Researcher: The target is an XRE family transcriptional regulator from Kosmotoga.

Target sequence: MKKLNELKKMKQKLEKLSEKPELEEYVPSAEEDALEEFILEVIERRAELKISQKKLAKILGTTQSVISRFENMGRKPGYEFIKRISEALGGKLMITLNGDYAVVVPTELRERVDELANKEGLTPKEFLNLLISESLNNWEHRHKKISQEEIII

Starting binder: SKVTLDEYKNAAKTSTDIVQTFIDLVEKGDEKGIRRQIKVGKAMVKILKQHPAYREIRQPLVQSIALLQ

The two are predicted to dock like this:
Amino acid sequence: MKKLNELKKMKQKLEKLSEKPELEEYVPSAEEDALEEFILEVIERRAELKISQKKLAKILGTTQSVISRFENMGRKPGYEFIKRISEALGGKLMITLNGDYAVVVPTELRERVDELANKEGLTPKEFLNLLISESLNNWEHRHKKISQEEIII
Amino acid sequence: SKVTLDEYKNAAKTSTDIVQTFIDLVEKGDEKGIRRQIKVGKAMVKILKQHPAYREIRQPLVQSIALLQ
């Protein structure tokens, strides 16, 4: 009964989006919001781990109501709450202050990265750093070589 | 990499249909069907993650999957 009512609410939200009338030719990109993305990642991750809101609340020493309001963006979390949720789900918070790029490796690529890194005797991080360097060098080399060959002809 | 209006509406409609199927399966008590439909939902979430324009569609779909796990 309660699950069914929540599913019907989710369906209604989706129906409204399918009827959206006022877009030009293209849908504007949603503004990037790190908190909104983090909340979605929490929901997705606990679904992967088959952890209910109630169980997550128990792990964090809080109530299901607090978790529910966090996941529905109805309560602004403090830093300590965000840190504890991330750690409970096996994650780690990272902050960049120097204009460094941080890139999330898609889940579907993780196994390939893990396998190839293991073959090379590297951690996944070490392997990805090497790939990025080598790929950039090869890309620049190929474009420079192609241009030089066209000129010589 | 812009999302057209047609692409957006199609993604929202597909996600609506996925959740409607969840509703139908829950009403039947078809637990095996629910597990199969969760896989369908997760595949759609992967597609929706490819562009931030889909975030509003992704949210209720992910919440629906989490309710059933």
């Amino acid at each position: 009964m309660k699950k069914l009512n929540e599913l019907k609410k989710m369906k209604q939200k989706l129906e409204k989006l399918s009827e959206k009338p006022e877009l030009e030719e293209y849908v504007p990109s949603a503004e990037e919001d790190a908190l909104e993305e983090f909340i979605l990642e929490v929901i997705e991750r606990r679904a992967e781990l088959k952890i209910s809101q109630k169980k997550l609340a128990k792990i964090l020493g809080t109530t299901q109501s607090v978790i529910s309001r966090f996941e529905n963006m109805g309560r602004k979390p403090g830093y300590e709450f965000i840190k504890r949720i991330s750690e409970a789900l096996g994650g780690k918070l990272m902050i960049t202050l120097n204009g460094d790029y941080a890139v999330v490796v898609p889940t579907e690529l993780r196994e390939r990265v893990d396998e190839l890194a293991n073959k090379e005797g590297l951690t996944p991080k070490e392997f990805l750093n090497l790939l990025i360097s080598e790929s950039l060098n090869n890309w620049e080399h190929r474009h420079k070589k192609i241009s030089q060959e066209e000129i010589i002809i | 990499s812009k999302v057209t209006l047609d692409e957006y509406k199609n993604a929202a409609k597909t996600s609506t249909d996925i959740v409607q199927t969840f509703i139908d399966l829950v009403e039947k008590g078809d637990e095996k069907g629910i597990r199969r439909q969760i896989k369908v939902g997760k595949a759609m979430v992967k597609i929706l993650k490819q562009h931030p324009a889909y975030r509003e569609i992704r949210q209720p779909l992910v919440q629906s999957i989490a309710l059933l796990q």

All structures and effects on binding here are computed predictions, not measurements.

What happens in the first trial, with Q20D and Q63L in the binder?

Modeller: The modelled interface improves, and both replacements stay. In the binder's first helix, Asp20 turns a hydrogen bond with target Lys11 into a salt bridge. In the third helix, Leu63 gives up glutamine's hydrogen bond to target Asn72, keeps touching Met10 and reaches Ile43. A charge opposite lysine and a nonpolar side chain among nonpolar neighbours both make sense, but their contributions cannot be separated.

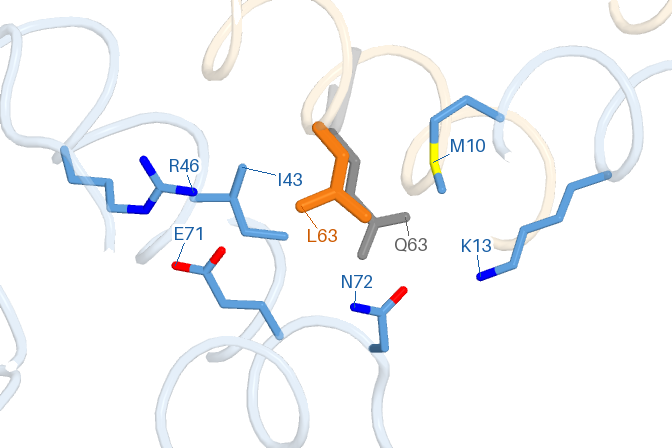
Q63L is shown near target Met10, Ile43 and Asn72, with the old side chain gray, the new one orange and target residues blue. These views use one predicted model apiece and draw its polar contacts as dashes; the text goes by what most predictions agree on, which may be fewer bonds.

Researcher: What does A53K, in the third helix, do on top of that?

Modeller: It improves the modelled interface and is carried forward. Alanine only grazes target Val27 and Ala30, whereas lysine reaches Leu23. Binder Arg55 also settles against target Asp33. Extra reach and a positive charge probably suit this acidic stretch of the target.

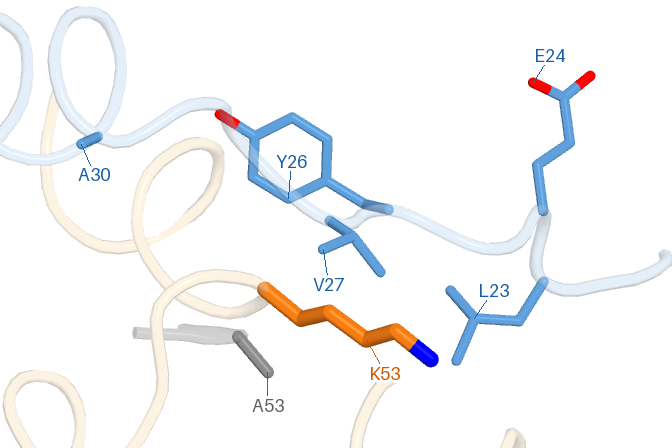
A53K is shown with target Leu23, Val27 and Ala30.

Researcher: And K9Q, in the first helix?

Modeller: The modelled interface deteriorates, so Lys9 stays. Lysine lies against target Lys20 and hydrogen-bonds to its backbone, while glutamine bonds to the backbone of Ser18 instead. With a backbone bond available either way, the cost may be the loss of positive charge near target Glu19.

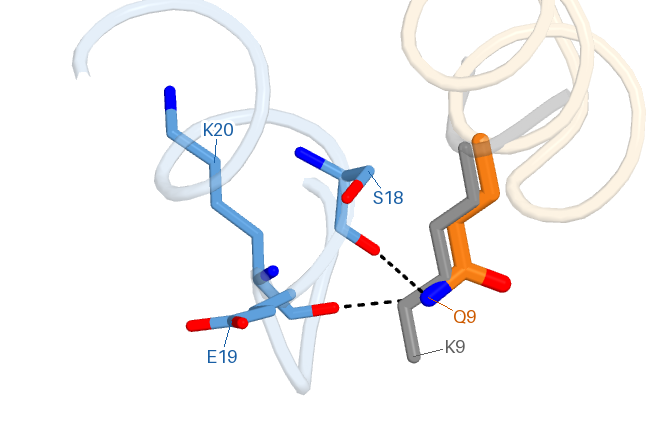
K9Q is shown with target Ser18, Glu19 and Lys20.

Researcher: How do E27D, R55N and L68A fare together?

Modeller: The modelled interface deteriorates sharply, and the set is dropped. Arg55, in the binder's third helix, forms salt bridges with target Asp33, Glu36 and Glu37. Asparagine loses these and meets Tyr26 as the binder shifts position. Ala68, near the binder's end, loses leucine's contact with target Leu7, while Asp27, in the first helix, still touches Leu4. The lost charge pairing is a plausible cause, though the lost nonpolar contact could matter too.

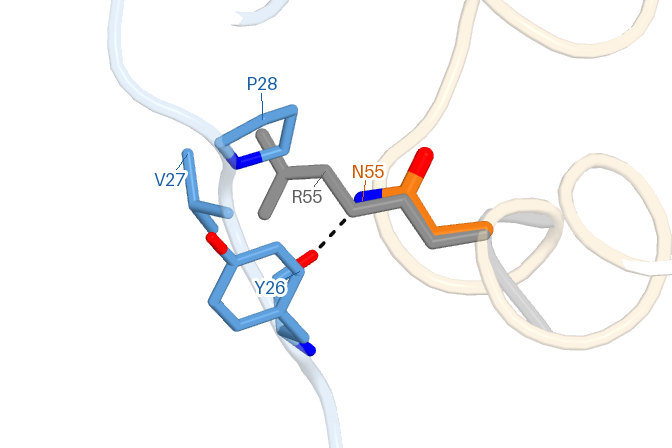
R55N is shown near target Tyr26, Val27 and Pro28, with the old binder laid onto the new pose.

Researcher: What about P52K, early in the third helix?

Modeller: This improves the modelled interface and joins the best design so far. Proline hardly reaches target Tyr26 or Asp33, but lysine rests against both and forms a salt bridge with Asp33. That pairing plausibly outweighs the losses elsewhere, which include binder Lys53's contact with target Leu23 and binder Lys9's backbone hydrogen bond.

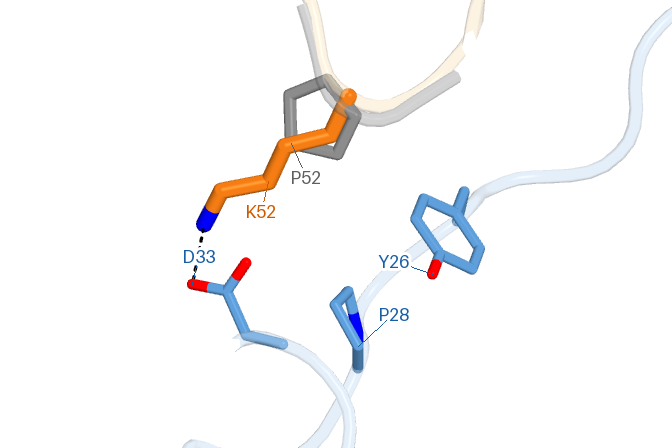
P52K is shown with target Tyr26, Pro28 and Asp33.

Researcher: The next trial combines A11Y, E31K and Q59H. What comes of it?

Modeller: Again the modelled interface improves, and all three are kept. In the third helix, His59 loses glutamine's hydrogen bond to target Lys13, retains the Leu40 contact and the bond to Glu71's backbone, and sets its ring against Asn72. Binder positions 11 and 31, in the first and second helices, have no lasting target contact before or after. They could still act through the fold or overall charge, so histidine cannot take sole credit.

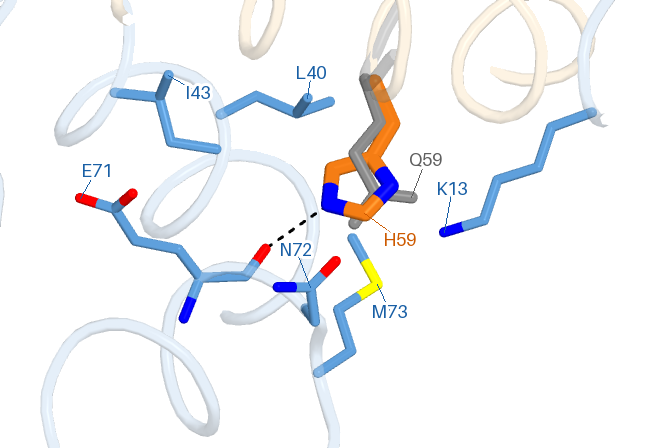
Q59H is shown with target Lys13, Leu40, Glu71 and Asn72.

Researcher: What follows from T16I, K49E and K53Q?

Modeller: The modelled interface is essentially unchanged, and none is adopted. Ile16, in the first helix, adds contact with target Leu14 but cannot make threonine's hydrogen bond to the Glu15 backbone. Glu49, in the second helix, replaces a salt bridge to target Glu44 with a like charge, and binder Arg58 loses its bridge there too. Gln53 trades lysine's contact with target Tyr26 for hydrogen bonds to the backbone of Glu24 and Tyr26. Gains and losses may cancel.

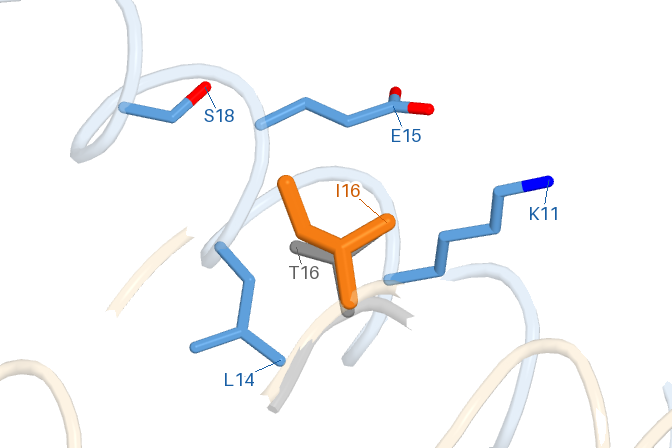
T16I is shown with target Lys11, Leu14 and Glu15.

Researcher: And K52R, R55E and R58Q, all in the third helix?

Modeller: They bring a severe deterioration of the modelled interface and are discarded. The binder can no longer be placed reliably, so only the old contacts are informative. Lys52, Arg55 and Arg58 together pair with target Asp33, Glu36, Glu37 and Glu44. Arg52 preserves its charge, but Glu55 reverses one and Gln58 removes another, which probably leaves a poor match for that acidic surface.

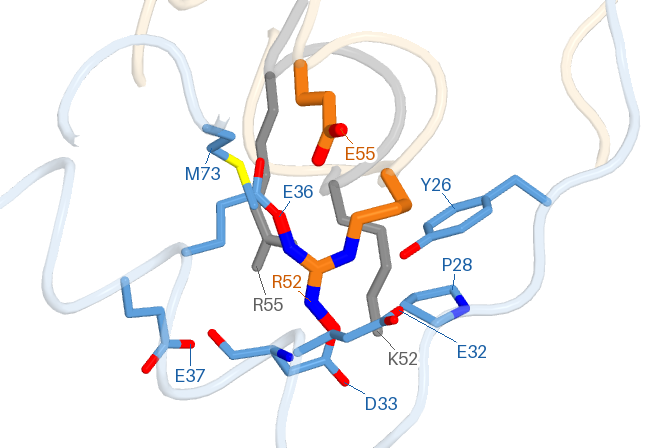
R55E and K52R are shown with target Tyr26, Asp33, Glu36 and Glu37.

Researcher: How does the binder respond to D20A, L63I and I65P?

Modeller: Its modelled interface deteriorates greatly, so these are left behind. No dependable bound arrangement emerges. Alanine cannot make Asp20's salt bridge to target Lys11, and isoleucine branches differently from the leucine lying against Met10 and Ile43. Binder Ile65 has no consistent target contact, but proline there could disrupt the third helix. Any of these might contribute.

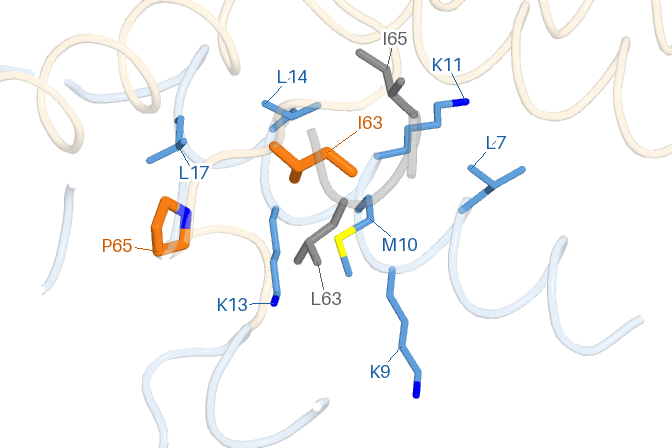
L63I and I65P are shown near target Leu7, Met10 and Leu14, with the variant laid onto the earlier design's pose.

Researcher: What about K49R alone?

Modeller: The modelled interface holds steady, and Lys49 remains. Arginine makes the same salt bridge with target Glu44, which binder Val45 now also touches. Either positive side chain seems adequate here.

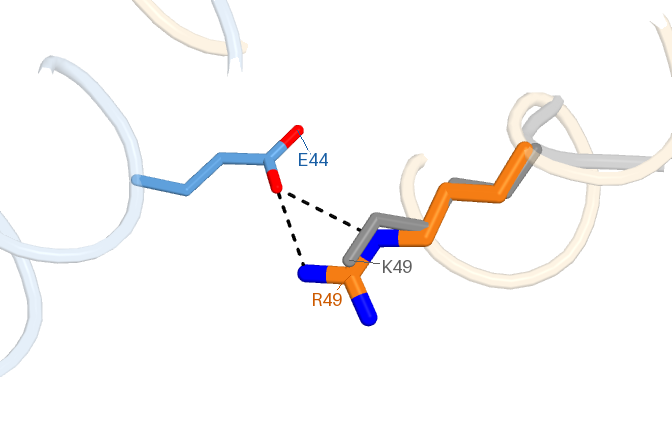
K49R is shown with target Glu44.

Researcher: What do R58A and A66G do in the third helix?

Modeller: The modelled interface deteriorates markedly, and neither is kept. Ala58 loses arginine's salt bridges to target Glu37 and Glu44 and scarcely reaches Leu40. Binder Arg55 lets go of Glu37 as well. Gly66 lacks the methyl group that rests on target Ala47 and may also loosen the helix, so the damage could come from both sites.

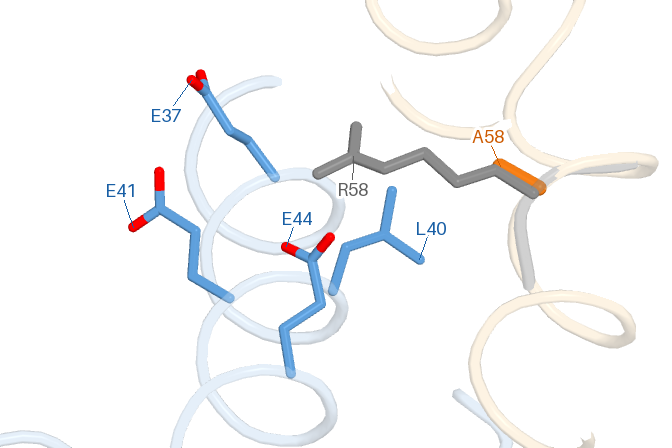
R58A is shown with target Glu37, Leu40 and Glu44.

Researcher: And L67F, near the end of that helix?

Modeller: There is no appreciable change in the modelled interface, so Leu67 stays. Leucine touches target Lys3 and Leu7, while phenylalanine lies against Glu6 instead. The ring seems to exchange contacts without adding much.

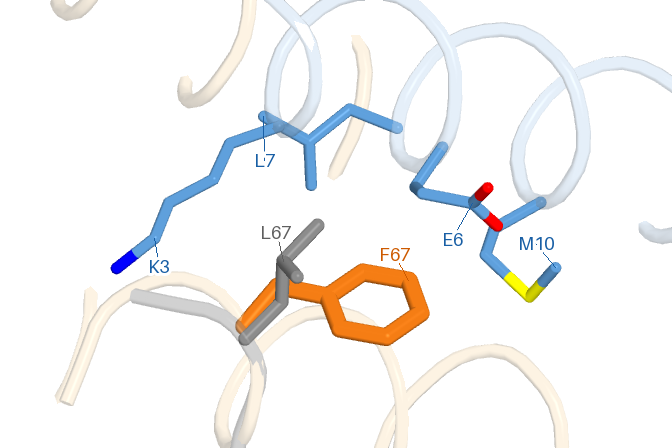
L67F is shown with target Lys3, Glu6 and Leu7.

Researcher: What is the effect of V19Y, in the first helix?

Modeller: The modelled interface deteriorates, and valine is retained. Tyrosine keeps valine's contacts with target Leu7, Lys11 and Leu14 and adds Met10. However, binder Phe22 loses Leu7, and binder Asp20 and Ile23 no longer sit snugly against Lys11. The larger ring probably props its neighbours away from the target.

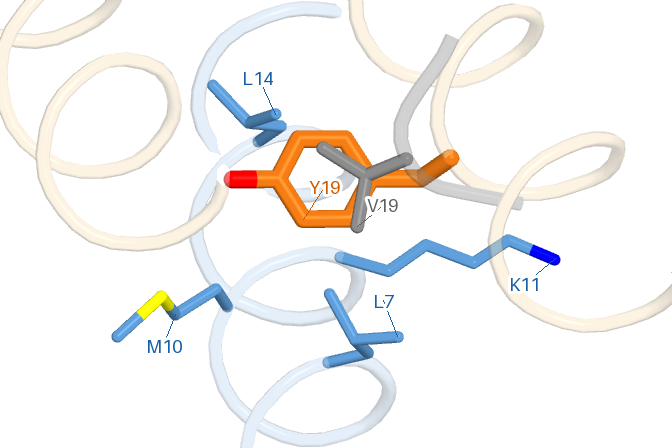
V19Y is shown with target Leu7, Met10, Lys11 and Leu14.

Researcher: How about V19F with S64F and L67Y?

Modeller: The deterioration in the modelled interface is large, and the set is rejected. Phe19 adds target Met10, as tyrosine does. In the third helix, Phe64 presses against target Leu7 and Met10, which serine only brushes, and Tyr67 keeps Lys3 but loses Leu7. Meanwhile binder Val26, Leu63 and Leu68 lose target Leu4, Met10 and Leu7, respectively. The rings together seem to crowd a surface that smaller side chains already cover.

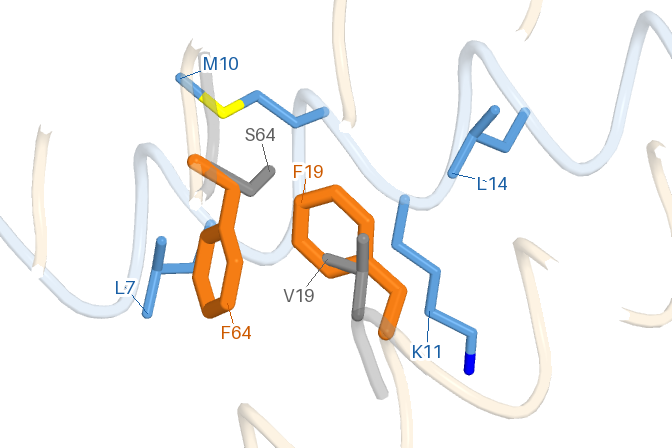
V19F and S64F are shown with target Leu7, Met10, Lys11 and Leu14.

Researcher: What happens with K9R and K13R, both in the first helix?

Modeller: The modelled interface stays about level, and the lysines remain. Lys9 now lies against target Ser18 and Glu19, whereas arginine touches Ser18 and hydrogen-bonds to its backbone. Binder position 13 only skims Ser18 either way. Glutamine at position 9 makes a similar bond yet fares worse, which suggests that the charge matters more.

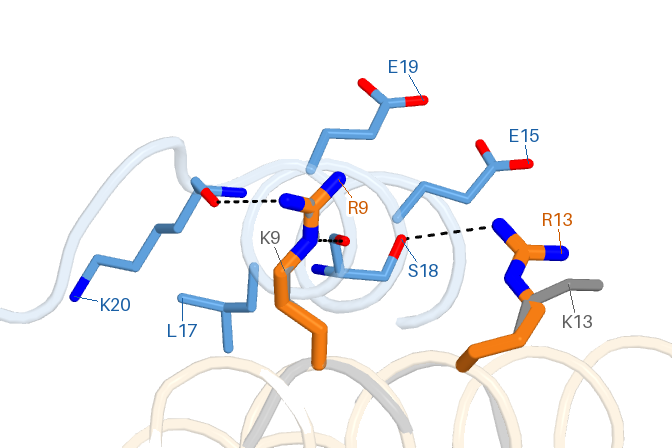
K9R and K13R are shown with target Ser18, Glu19 and Lys20.

Researcher: And R58M by itself?

Modeller: It makes the modelled interface deteriorate, so Arg58 stays. Methionine is long enough to keep contact with target Leu40 but cannot form salt bridges with Glu37 and Glu44. This single replacement suggests that arginine's charged tip contributes something that nonpolar length cannot supply.

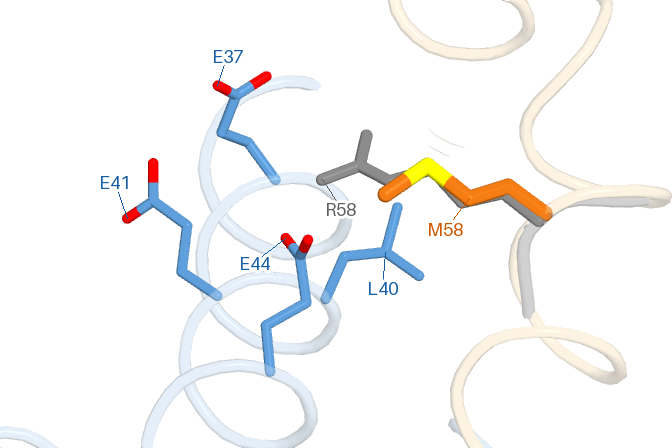
R58M is shown with target Glu37, Leu40 and Glu44.

Researcher: What about R55H, R58F and Q69R?

Modeller: The modelled interface deteriorates drastically, and none is carried forward. The binder's position becomes too uncertain to read new contacts. Mostly neutral histidine and nonpolar phenylalanine are poor substitutes for arginines facing the target's acidic patch, which is the likeliest explanation. Replacing terminal Gln69, which touches target Ala47 and hydrogen-bonds to its backbone, may also matter.

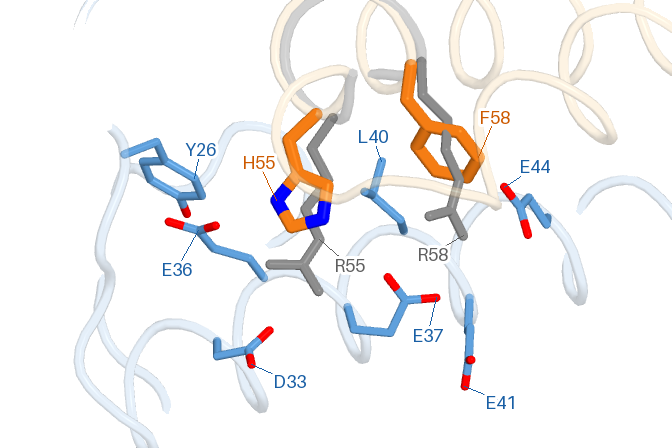
R55H and R58F are shown near target Asp33, Glu36, Glu37 and Glu44, with the variant laid onto the earlier design's pose.

Researcher: Which design is best overall?

Modeller: The one from the sixth trial, carrying A11Y, Q20D, E31K, P52K, A53K, Q59H and Q63L. Its interface is confidently predicted and greatly improved over the start.

Final binder: SKVTLDEYKNYAKTSTDIVDTFIDLVEKGDKKGIRRQIKVGKAMVKILKQHKKYREIRHPLVLSIALLQ

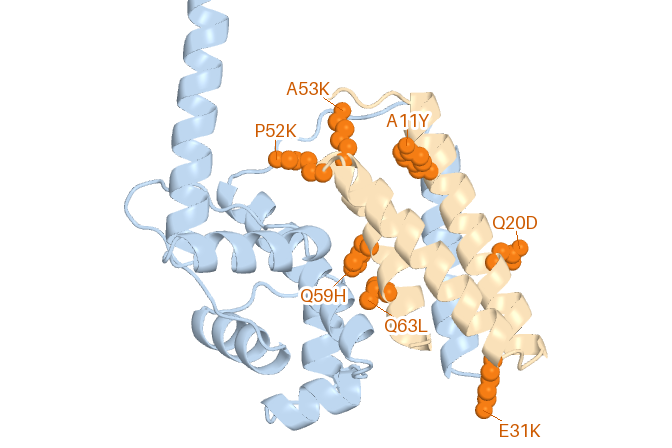
The whole final complex shows the target in pale blue and the binder in pale orange, with side chains that differ from the start as orange spheres.

Researcher: What does this target want from a binder?

Modeller: The predictions favor long, positive side chains facing target Asp33, Glu36, Glu37 and Glu44, supplied by binder Lys52, Arg55 and Arg58. Lys52 and Arg58 have support from single replacements, while Arg55 is only changed alongside others. Lysine is also favored over alanine at binder position 53, and positive charge appears useful at position 9.

Along target Leu7, Met10, Leu14 and Ile43, the predictions favor moderately sized nonpolar residues, such as binder Val19, Leu63 and Leu68. Binder Asp20 opposite target Lys11 and His59 beside Asn72 fit well, though neither is tested alone. The changes to avoid are removing or reversing the charges at binder positions 55 and 58, crowding position 19 and its surroundings with aromatic rings, and probably putting proline or glycine late in the third helix.